# Recognition of a gamma-butyrobetaine hydroxylase-like domain by a nanobody

A tryptophan stands out as the only helical residue in a binding site otherwise built from strands and loops. It belongs to the target, a gamma-butyrobetaine hydroxylase-like N-terminal domain-containing protein from Planctomycetota.

Target sequence: MPTADPTDIFEASPSELGITWKDGHRSVYSLHHLRISCPCATCNDLRGKYGPLVINRDTIRLKGVEPTGRYALQLLWNDGHQTGIYAWEFLREICSCPECAKKGAAKS

Starting nanobody (VHH): QVQLVESGGGLVQAGGSLRLSCAASGFTGSILFDAWYRQAPGKEREWVAAIIIFLGTTKYADSVKGRFTISRDNAKNTVYLQMNSLKPEDTAVYYCYVRTLRKYWGQGTQVTVSA

Backbone model:
């Protein structure tokens, strides 16, 4: 199993979060992609009831990030949502870069 | 708003010690990374030491290992650089670097080490 060990977390653009990994891979996530992928119980329940989350792509932004121990990030959103704890393994799994998308391993 | 307040620079004789401080305020998210950089006259700015907060690790440039110690007081959001066994080649303007998702630089504090 590839190790999901981050070496940096940064703003890649006003609407994108970047992560570099110990193996040299670089992930760039649109903030919309991260928000609709939120793994928290509330968001999972909403997806179960109503299908994909409806989030405005043009306005969703991060207020900040809060590392959770050494295994995850909590993302703090400008819509007030802050319950999502994104494990490093989860973030690596949802990387949508061309290399990851080509392997069919990128999850939506 | 975001503020970085640096202090602790000055003139010291070779072999002496100084402690630099950088107090950070006004951030809305976590600080992920603290560092010190320095720039000597006629040289490019160079990295000195870092705390990678989200990994819980510290790193040092080879030229300062064993002499400098970076540390952090989380309650005060203040990062320190303890500089021991100072040498004339440590003379530089020292810059605090604080990083959330965005990069913030201090205005610099002069350290002068006389022979």
């Amino acid at each position: 199993m590839p190790t999901a060990d981050p070496t940096d977390i940064f703003e890649a653009s006003p609407s994108e979060l970047g992560i570099t990994w110990k193996d040299g891979h670089r992930s760039v996530y649109s903030l919309h992609h991260l928000r609709i992928s939120c793994p928290c119980a509330t968001c999972n329940d909403l997806r179960g009831k109503y299908g994909p989350l409806v989030i405005n792509r043009d306005t969703i932004r991060l207020k900040g990030v809060e590392p959770t121990g050494r295994y995850a990030l909590q993302l703090l959103w400008n819509d007030g949502h802050q319950t999502g704890i994104y494990a490093w393994e989860f973030l690596r799994e949802i990387c949508s870069c061309p290399e990851c998308a080509k392997k069919g391993a990128a999850k939506s | 708003q975001v503020q970085l307040v640096e202090s602790g620079g000055g003139l010291v004789q070779a072999g002496g010690s100084l402690r630099l401080s950088c107090a950070a305020s006004g951030f809305t998210g976590s600080i992920l990374f603290d560092a010190w950089y320095r720039q000597a006259p006629g040289k490019e700015r160079e990295w000195v030491a870092a705390i990678i907060i989200f990994l819980g690790t510290t790193k040092y440039a080879d030229s300062v290992k064993g002499r400098f110690t970076i540390s952090r007081d989380n309650a005060k959001n203040t990062v320190y650089l303890q500089m021991n066994s100072l040498k004339p080649e440590d003379t530089a303007v020292y810059y605090c670097y604080v990083r959330t998702l965005r990069k913030y630089w201090g205005q610099g504090t002069q350290v002068t080490v006389s022979a």

Every structure and every shift in binding here is a model's prediction, not a measurement. Numbering is sequential along each chain, without an antibody scheme.

At the start, the nanobody's CDR1 loop lies against target Val65, Glu66 and Pro67. CDR2 presents Phe54 to target Pro6, Asp8, Ile9 and Pro67, while CDR3 combines hydrophobic packing with salt bridges to target Asp8 and Glu11. Each mutant is compared with the parent sequence, the best design so far.

## Gly29 to Pro and Ser30 to Asn

Changing Gly29 to Pro and Ser30 to Asn in CDR1 weakens predicted binding. In the parent sequence, Gly29 only grazes the target, while Ser30 pairs its backbone with target Val65 and hydrogen-bonds to Glu66. Proline may restrict the loop conformation behind those bonds, but the mutant cannot be placed reliably. Neither change is kept.

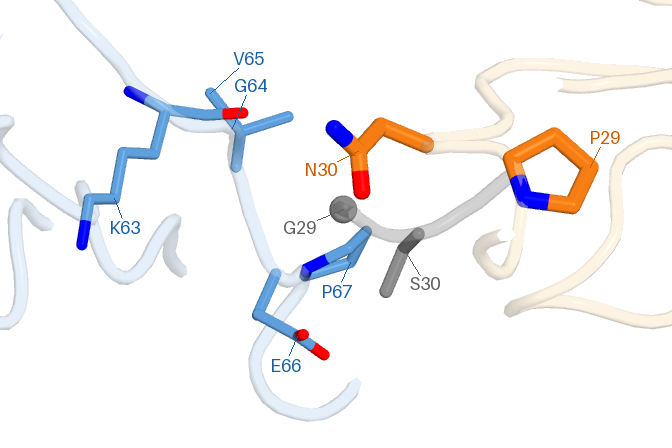
Gly29 to Pro and Ser30 to Asn overlaid on the parent pose, with old side chains gray, new ones orange and target Lys63 through Pro67 blue. These views use one predicted model apiece and draw its polar contacts as dashes; the description keeps to bonds found in a majority of the models.

## Ile52 to Met and Arg99 to Trp

The modelled interaction gets weaker with Ile52 to Met in CDR2 and Arg99 to Trp in CDR3, so the parent sequence stays. Ile52 has no stable partner, whereas Arg99 forms a salt bridge with target Asp8 and a hydrogen bond to the Ile9 backbone. Tryptophan cannot supply that charge, but without a dependable pose either change could be responsible.

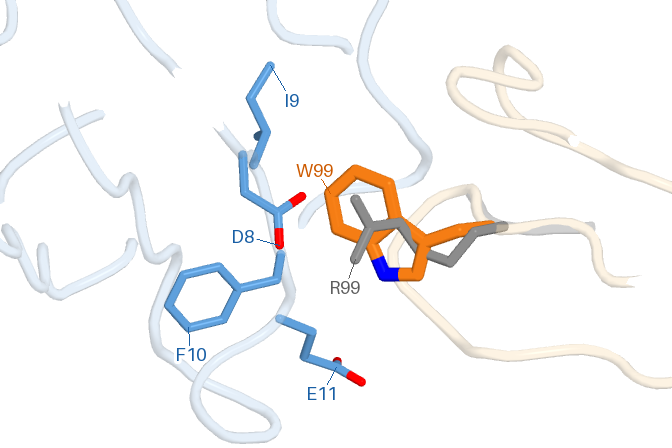
Arg99 to Trp overlaid on the parent pose, beside target Asp8 through Glu11.

## Ser30 to Thr and Leu32 to Ser

Ser30 to Thr with Leu32 to Ser gives weaker predicted binding and is set aside. Leu32, in CDR1, rests on target Val65 and Pro67, a nonpolar surface that a small hydroxyl side chain would probably cover poorly. Threonine also adds a branch beside target Glu66. The mutant's own contacts are uncertain.

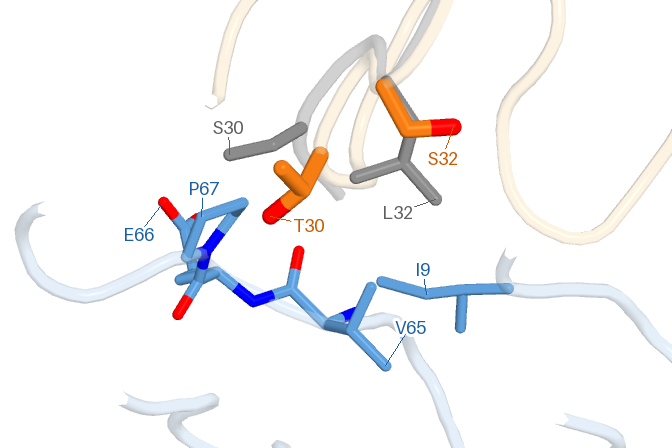
Ser30 to Thr and Leu32 to Ser on the parent pose, with target Ile9, Val65, Glu66 and Pro67.

## Ser30 to Asn and Leu55 to Ile

Predicted binding is weaker for Ser30 to Asn with Leu55 to Ile, and the pair is dropped. Ser30 hydrogen-bonds to target Val65 and Glu66, while Leu55 in CDR2 just brushes target Pro6 and Arg70. Both changes preserve broad chemical character, and no reliable pose emerges to explain the loss.

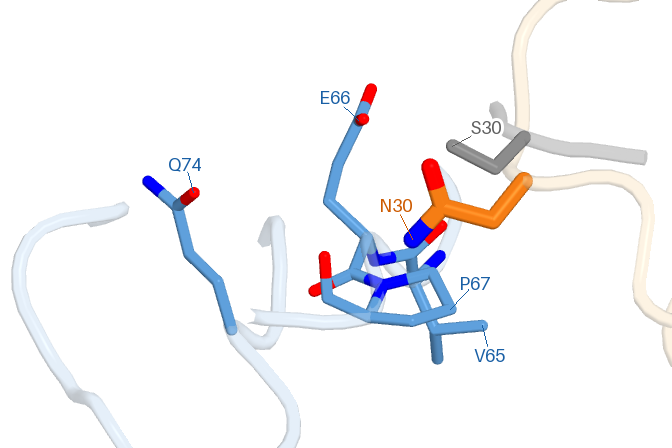
Ser30 to Asn on the parent pose, near target Val65, Glu66, Pro67 and Gln74.

## Ser30 to Arg and Phe54 to Glu

Combining Ser30 to Arg with Phe54 to Glu weakens the modelled interaction, leaving the parent sequence in place. The Phe54 ring lies against a largely nonpolar target patch that includes Ile9 and Pro67, where burying a carboxylate should be costly. Arginine could in principle pair with target Glu66, but the mutant's placement is too uncertain to tell.

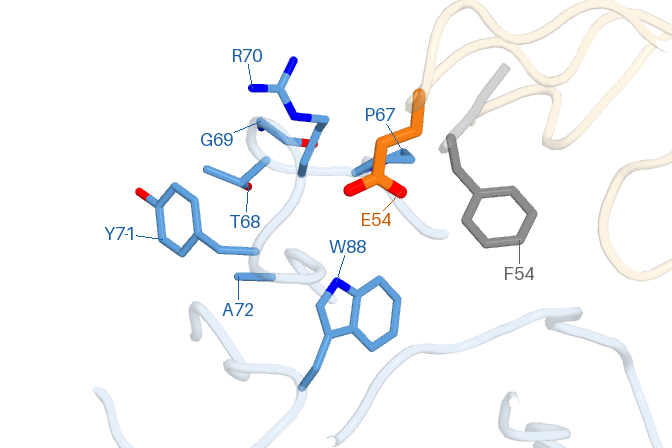
Phe54 to Glu on the parent pose, with target Pro67 through Ala72 and Trp88.

## Gly29 to Tyr and Ser30 to Lys

The mutant carrying Gly29 to Tyr and Ser30 to Lys is predicted to bind more weakly and is discarded. The two small original residues sit along target Lys63 through Glu66, with serine supplying the hydrogen bonds. Larger side chains may crowd this approach, although no trustworthy pose confirms it.

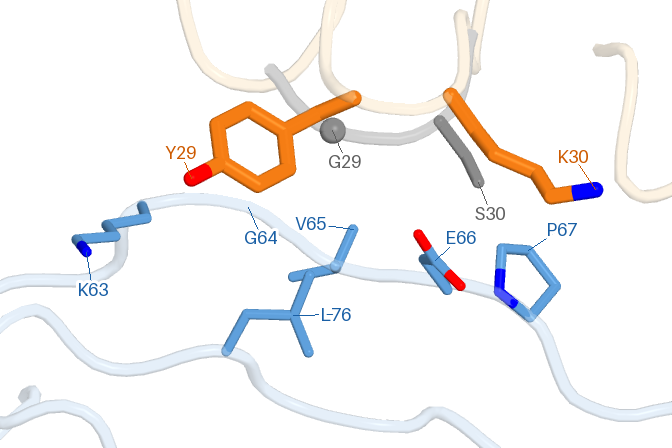
Gly29 to Tyr and Ser30 to Lys, with target Lys63 through Pro67 and Leu76.

## Ser30 to Thr and Arg102 to Gly

With Ser30 to Thr and Arg102 to Gly, predicted binding is weaker, and neither is retained. Arg102 in CDR3 lies against target Glu11 and forms a salt bridge with it. Glycine removes that side chain and may loosen the loop. The mutant's pose is unresolved, and threonine's effect near target Glu66 cannot be separated out.

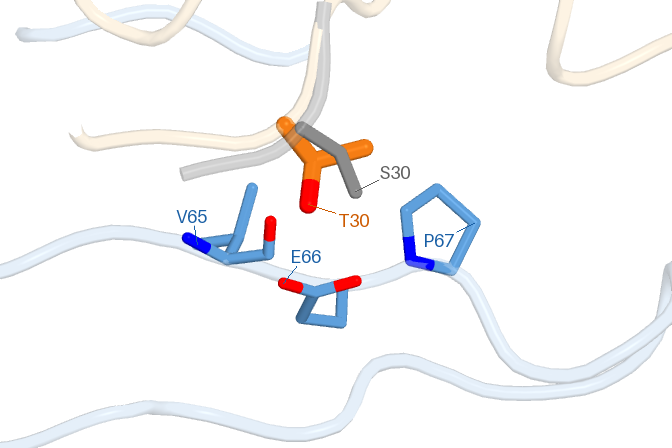
Ser30 to Thr on the parent pose, beside target Val65, Glu66 and Pro67.

## Thr28 to Asn and Gly29 to Glu

Thr28 to Asn and Gly29 to Glu together weaken the modelled interaction, so the starting design remains the parent sequence. Both CDR1 positions are peripheral: Thr28 skims target Lys63, and Gly29 skims Lys63 through Glu66. These light contacts do not explain the result, and the mutant has no well-defined placement.

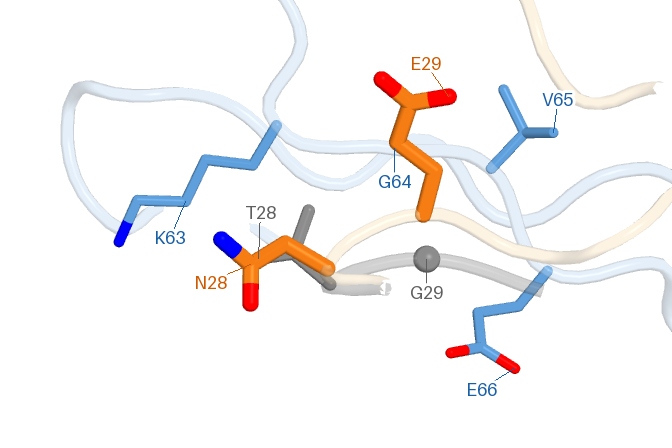
Thr28 to Asn and Gly29 to Glu on the parent pose, along target Lys63 through Glu66.

## Arg99 to Trp and Leu101 to Ile

Changing Arg99 to Trp and Leu101 to Ile in CDR3 makes predicted binding stronger, and this mutant becomes the parent sequence. Position 99 trades its polar bonds to target Asp8 and Ile9 for packing across Ile9, Phe10, Glu11 and Leu17. Ile101 keeps target Leu62 and Val65 and adds Gly64, but gives up Phe10, Leu17 and a backbone hydrogen bond with Glu11.

The nanobody also shifts. Its Ile52 meets target Asp8, its Phe54 leaves target Pro6 and Asp8 and gains Leu73, and its Ser30 exchanges a backbone hydrogen bond with target Val65 for one to Glu66. Since Trp99 loses when paired with Met52, its value appears to depend on context. Ile101 may vacate the surface that the indole needs.

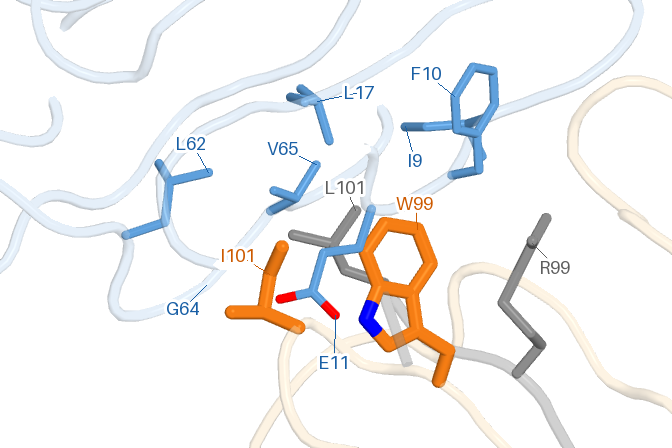
Arg99 to Trp and Leu101 to Ile, with target Ile9 through Glu11, Leu17, Leu62, Gly64 and Val65.

## Leu32 to Asp and Phe33 to Leu

Predicted binding is far weaker after Leu32 to Asp and Phe33 to Leu, and both are rejected. In the parent sequence, Leu32 covers target Val65, while its CDR1 neighbour Phe33 hardly reaches target Ile9. Placing a charge against valine is a plausible cause, though the mutant yields no reliable pose.

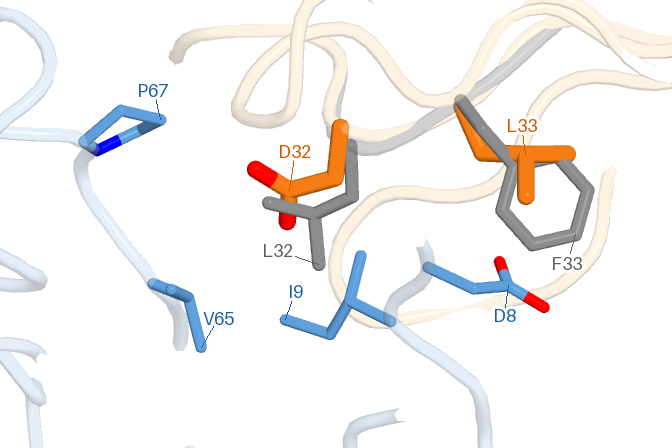
Leu32 to Asp and Phe33 to Leu on the parent pose, with target Asp8, Ile9, Val65 and Pro67.

## Ser30 to Asn and Phe33 to Lys

The modelled interaction gets stronger with Ser30 to Asn and Phe33 to Lys, and both are carried forward. Lys33 replaces a marginal contact with a salt bridge to target Asp8 and a hydrogen bond to the Ile9 backbone, the same bonds that binder Arg99 makes in the starting design. Asn30 retains a hydrogen bond to target Glu66 and adds packing against Pro67, but lacks serine's backbone bond. Lysine looks the likelier contributor, although the pair does not isolate it.

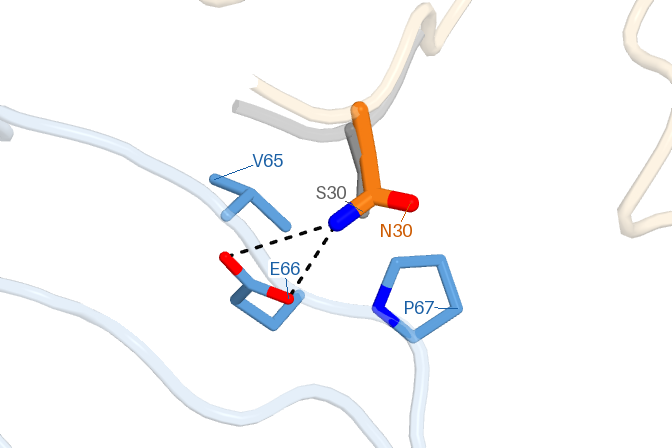
Ser30 to Asn beside target Val65, Glu66 and Pro67.

## Phe54 to Asn and Thr57 to Lys

Phe54 to Asn with Thr57 to Lys, both in CDR2, makes predicted binding much weaker and is not adopted. Phe54 now spans target Ile9, Pro67, Leu73 and Trp88, of which asparagine keeps only Pro67. Lys57 exchanges threonine's contacts with target Thr7 for a salt bridge to Asp5 and a hydrogen bond to the Pro6 backbone, while binder Leu55 loses target Asp8. The new polar bonds apparently cannot repay the lost packing.

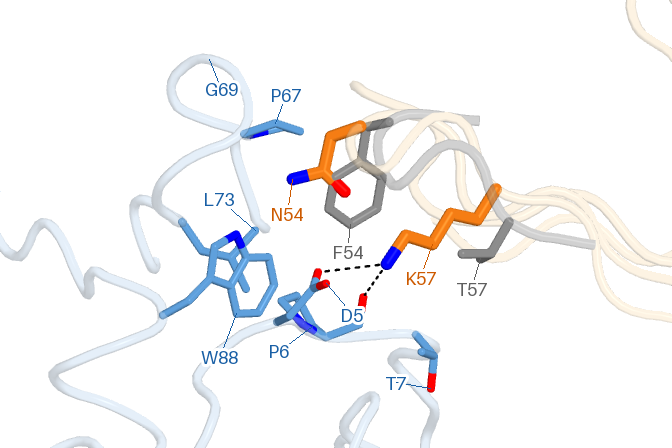
Phe54 to Asn and Thr57 to Lys, with target Asp5 through Thr7, Pro67, Leu73 and Trp88.

## Asn30 to Ser and Leu32 to Val

Changing Asn30 to Ser and Leu32 to Val weakens the modelled interaction, so the parent sequence holds. Ser30 regains its backbone hydrogen bond to target Glu66 but loses Pro67. Where Leu32 sits firmly on target Val65 and Pro67, valine merely grazes Ile9 and Val65, suggesting that reach matters as well as hydrophobicity.

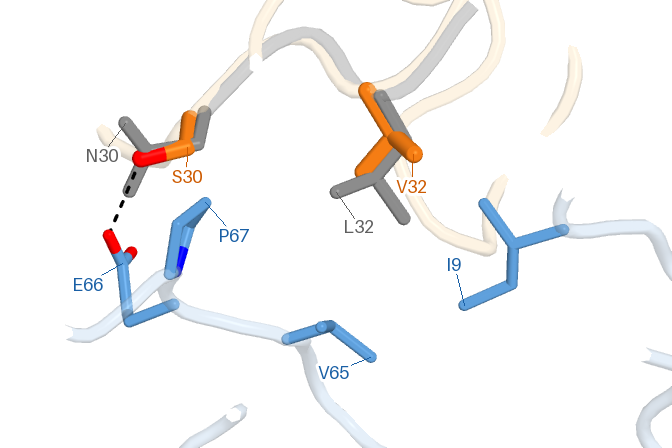
Asn30 to Ser and Leu32 to Val, with target Ile9, Val65, Glu66 and Pro67.

## Leu32 to Gly and Leu55 to Thr

A large drop in predicted binding follows Leu32 to Gly and Leu55 to Thr, and neither is kept. Glycine removes the side chain covering target Val65 and Pro67. Threonine shortens one that, in this parent sequence, lies across target Pro6, Thr7, Asp8 and Trp88. Packing probably suffers in both loops, though the mutant cannot be positioned with confidence.

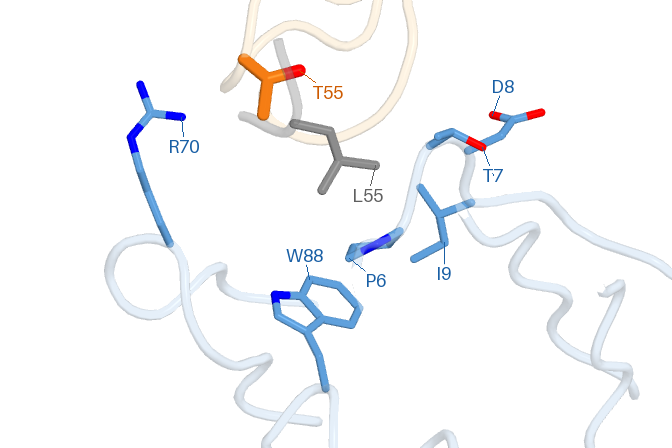
Leu55 to Thr on the parent pose, with target Pro6 through Ile9, Arg70 and Trp88.

## Leu32 to Met and Ile52 to Tyr

With Leu32 to Met and Ile52 to Tyr, the modelled interaction gets far weaker, and the mutant is dropped. Locally little seems amiss: Met32 still covers target Val65 and Pro67, and Tyr52 keeps the packing against target Asp8 while adding a hydrogen bond. However, the pose moves. Binder Leu55 loses target Thr7 and Asp8, and binder Thr57 loses its hydrogen bond to the Thr7 backbone. The bulkier tyrosine may displace its CDR2 neighbours.

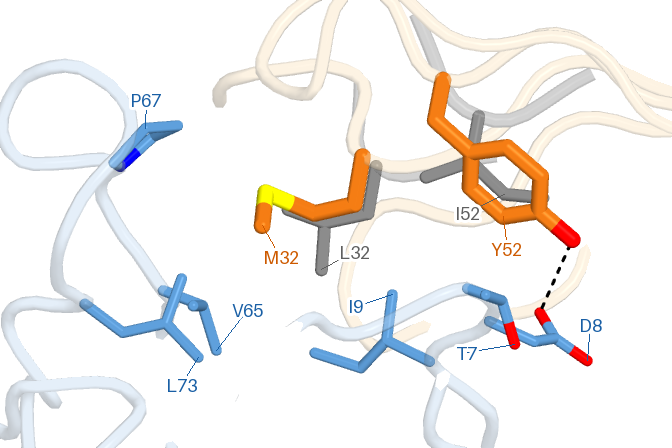
Leu32 to Met and Ile52 to Tyr, with target Thr7 through Ile9, Val65, Pro67 and Leu73.

## Gly29 to Asp and Asn30 to Ser

Predicted binding is stronger with Gly29 to Asp and Asn30 to Ser, and both enter the parent sequence. Position 29 has no persistent target contact before or after. Ser30 keeps a hydrogen bond to target Glu66 and gives up Pro67. The contacts do not explain the gain, which might reflect loop shape or longer-range electrostatics.

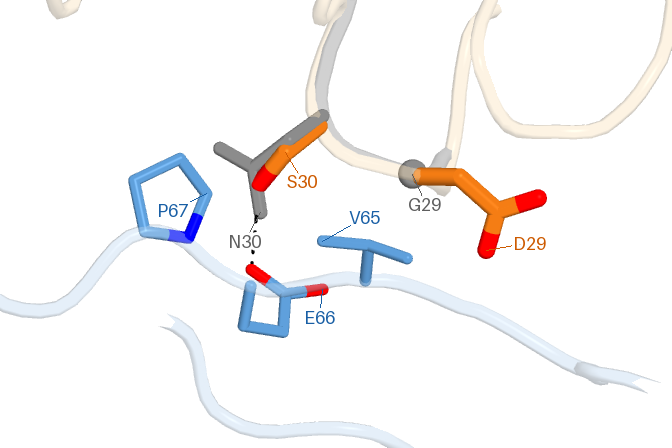
Gly29 to Asp and Asn30 to Ser, near target Val65, Glu66 and Pro67.

## The resulting design

This last mutant is the best overall, with a confidently modelled interface and far stronger predicted binding than the starting nanobody. It carries Gly29 to Asp, Phe33 to Lys, Arg99 to Trp and Leu101 to Ile.

Final sequence: QVQLVESGGGLVQAGGSLRLSCAASGFTDSILKDAWYRQAPGKEREWVAAIIIFLGTTKYADSVKGRFTISRDNAKNTVYLQMNSLKPEDTAVYYCYVWTIRKYWGQGTQVTVSA

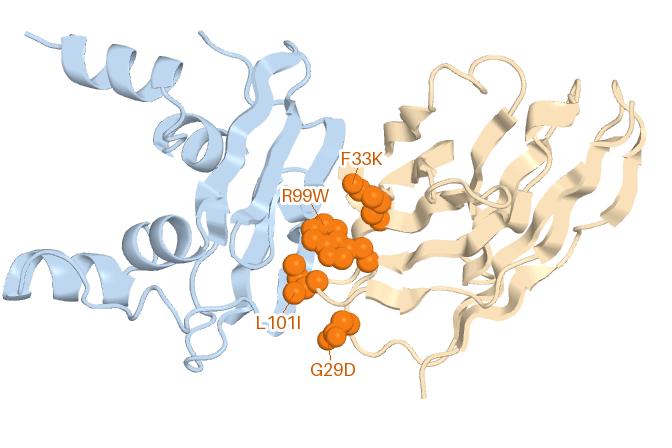
The whole final complex, with the target pale blue, the nanobody pale orange and side chains that differ from the start as orange spheres.

## What this target wants from a binder

The predictions favor hydrophobic packing from all three loops. Binder Leu32 covers target Val65 and Pro67, aromatic Phe54 spans target Ile9, Pro67, Leu73 and Trp88, and binder Leu55 adjoins it on that tryptophan. In CDR3, a broad Trp99 ring lies over target Ile9 through Glu11 and Leu17, paired with a branched Ile101 against target Leu62, Gly64 and Val65.

Around this packing, they favor partners for the target's polar groups. Binder Lys33 and Lys59 form salt bridges with target Asp8, and binder Lys103 with target Glu11. The nanobody's Ser30 hydrogen-bonds to target Glu66, as asparagine also can, and its Thr57 bonds to the target's Thr7 backbone.

The changes to avoid are replacing Leu32, making position 54 polar and enlarging Ile52, although each is seen only alongside another change. In these models, an added salt bridge or hydrogen bond does not ensure a gain when neighbouring packing is lost.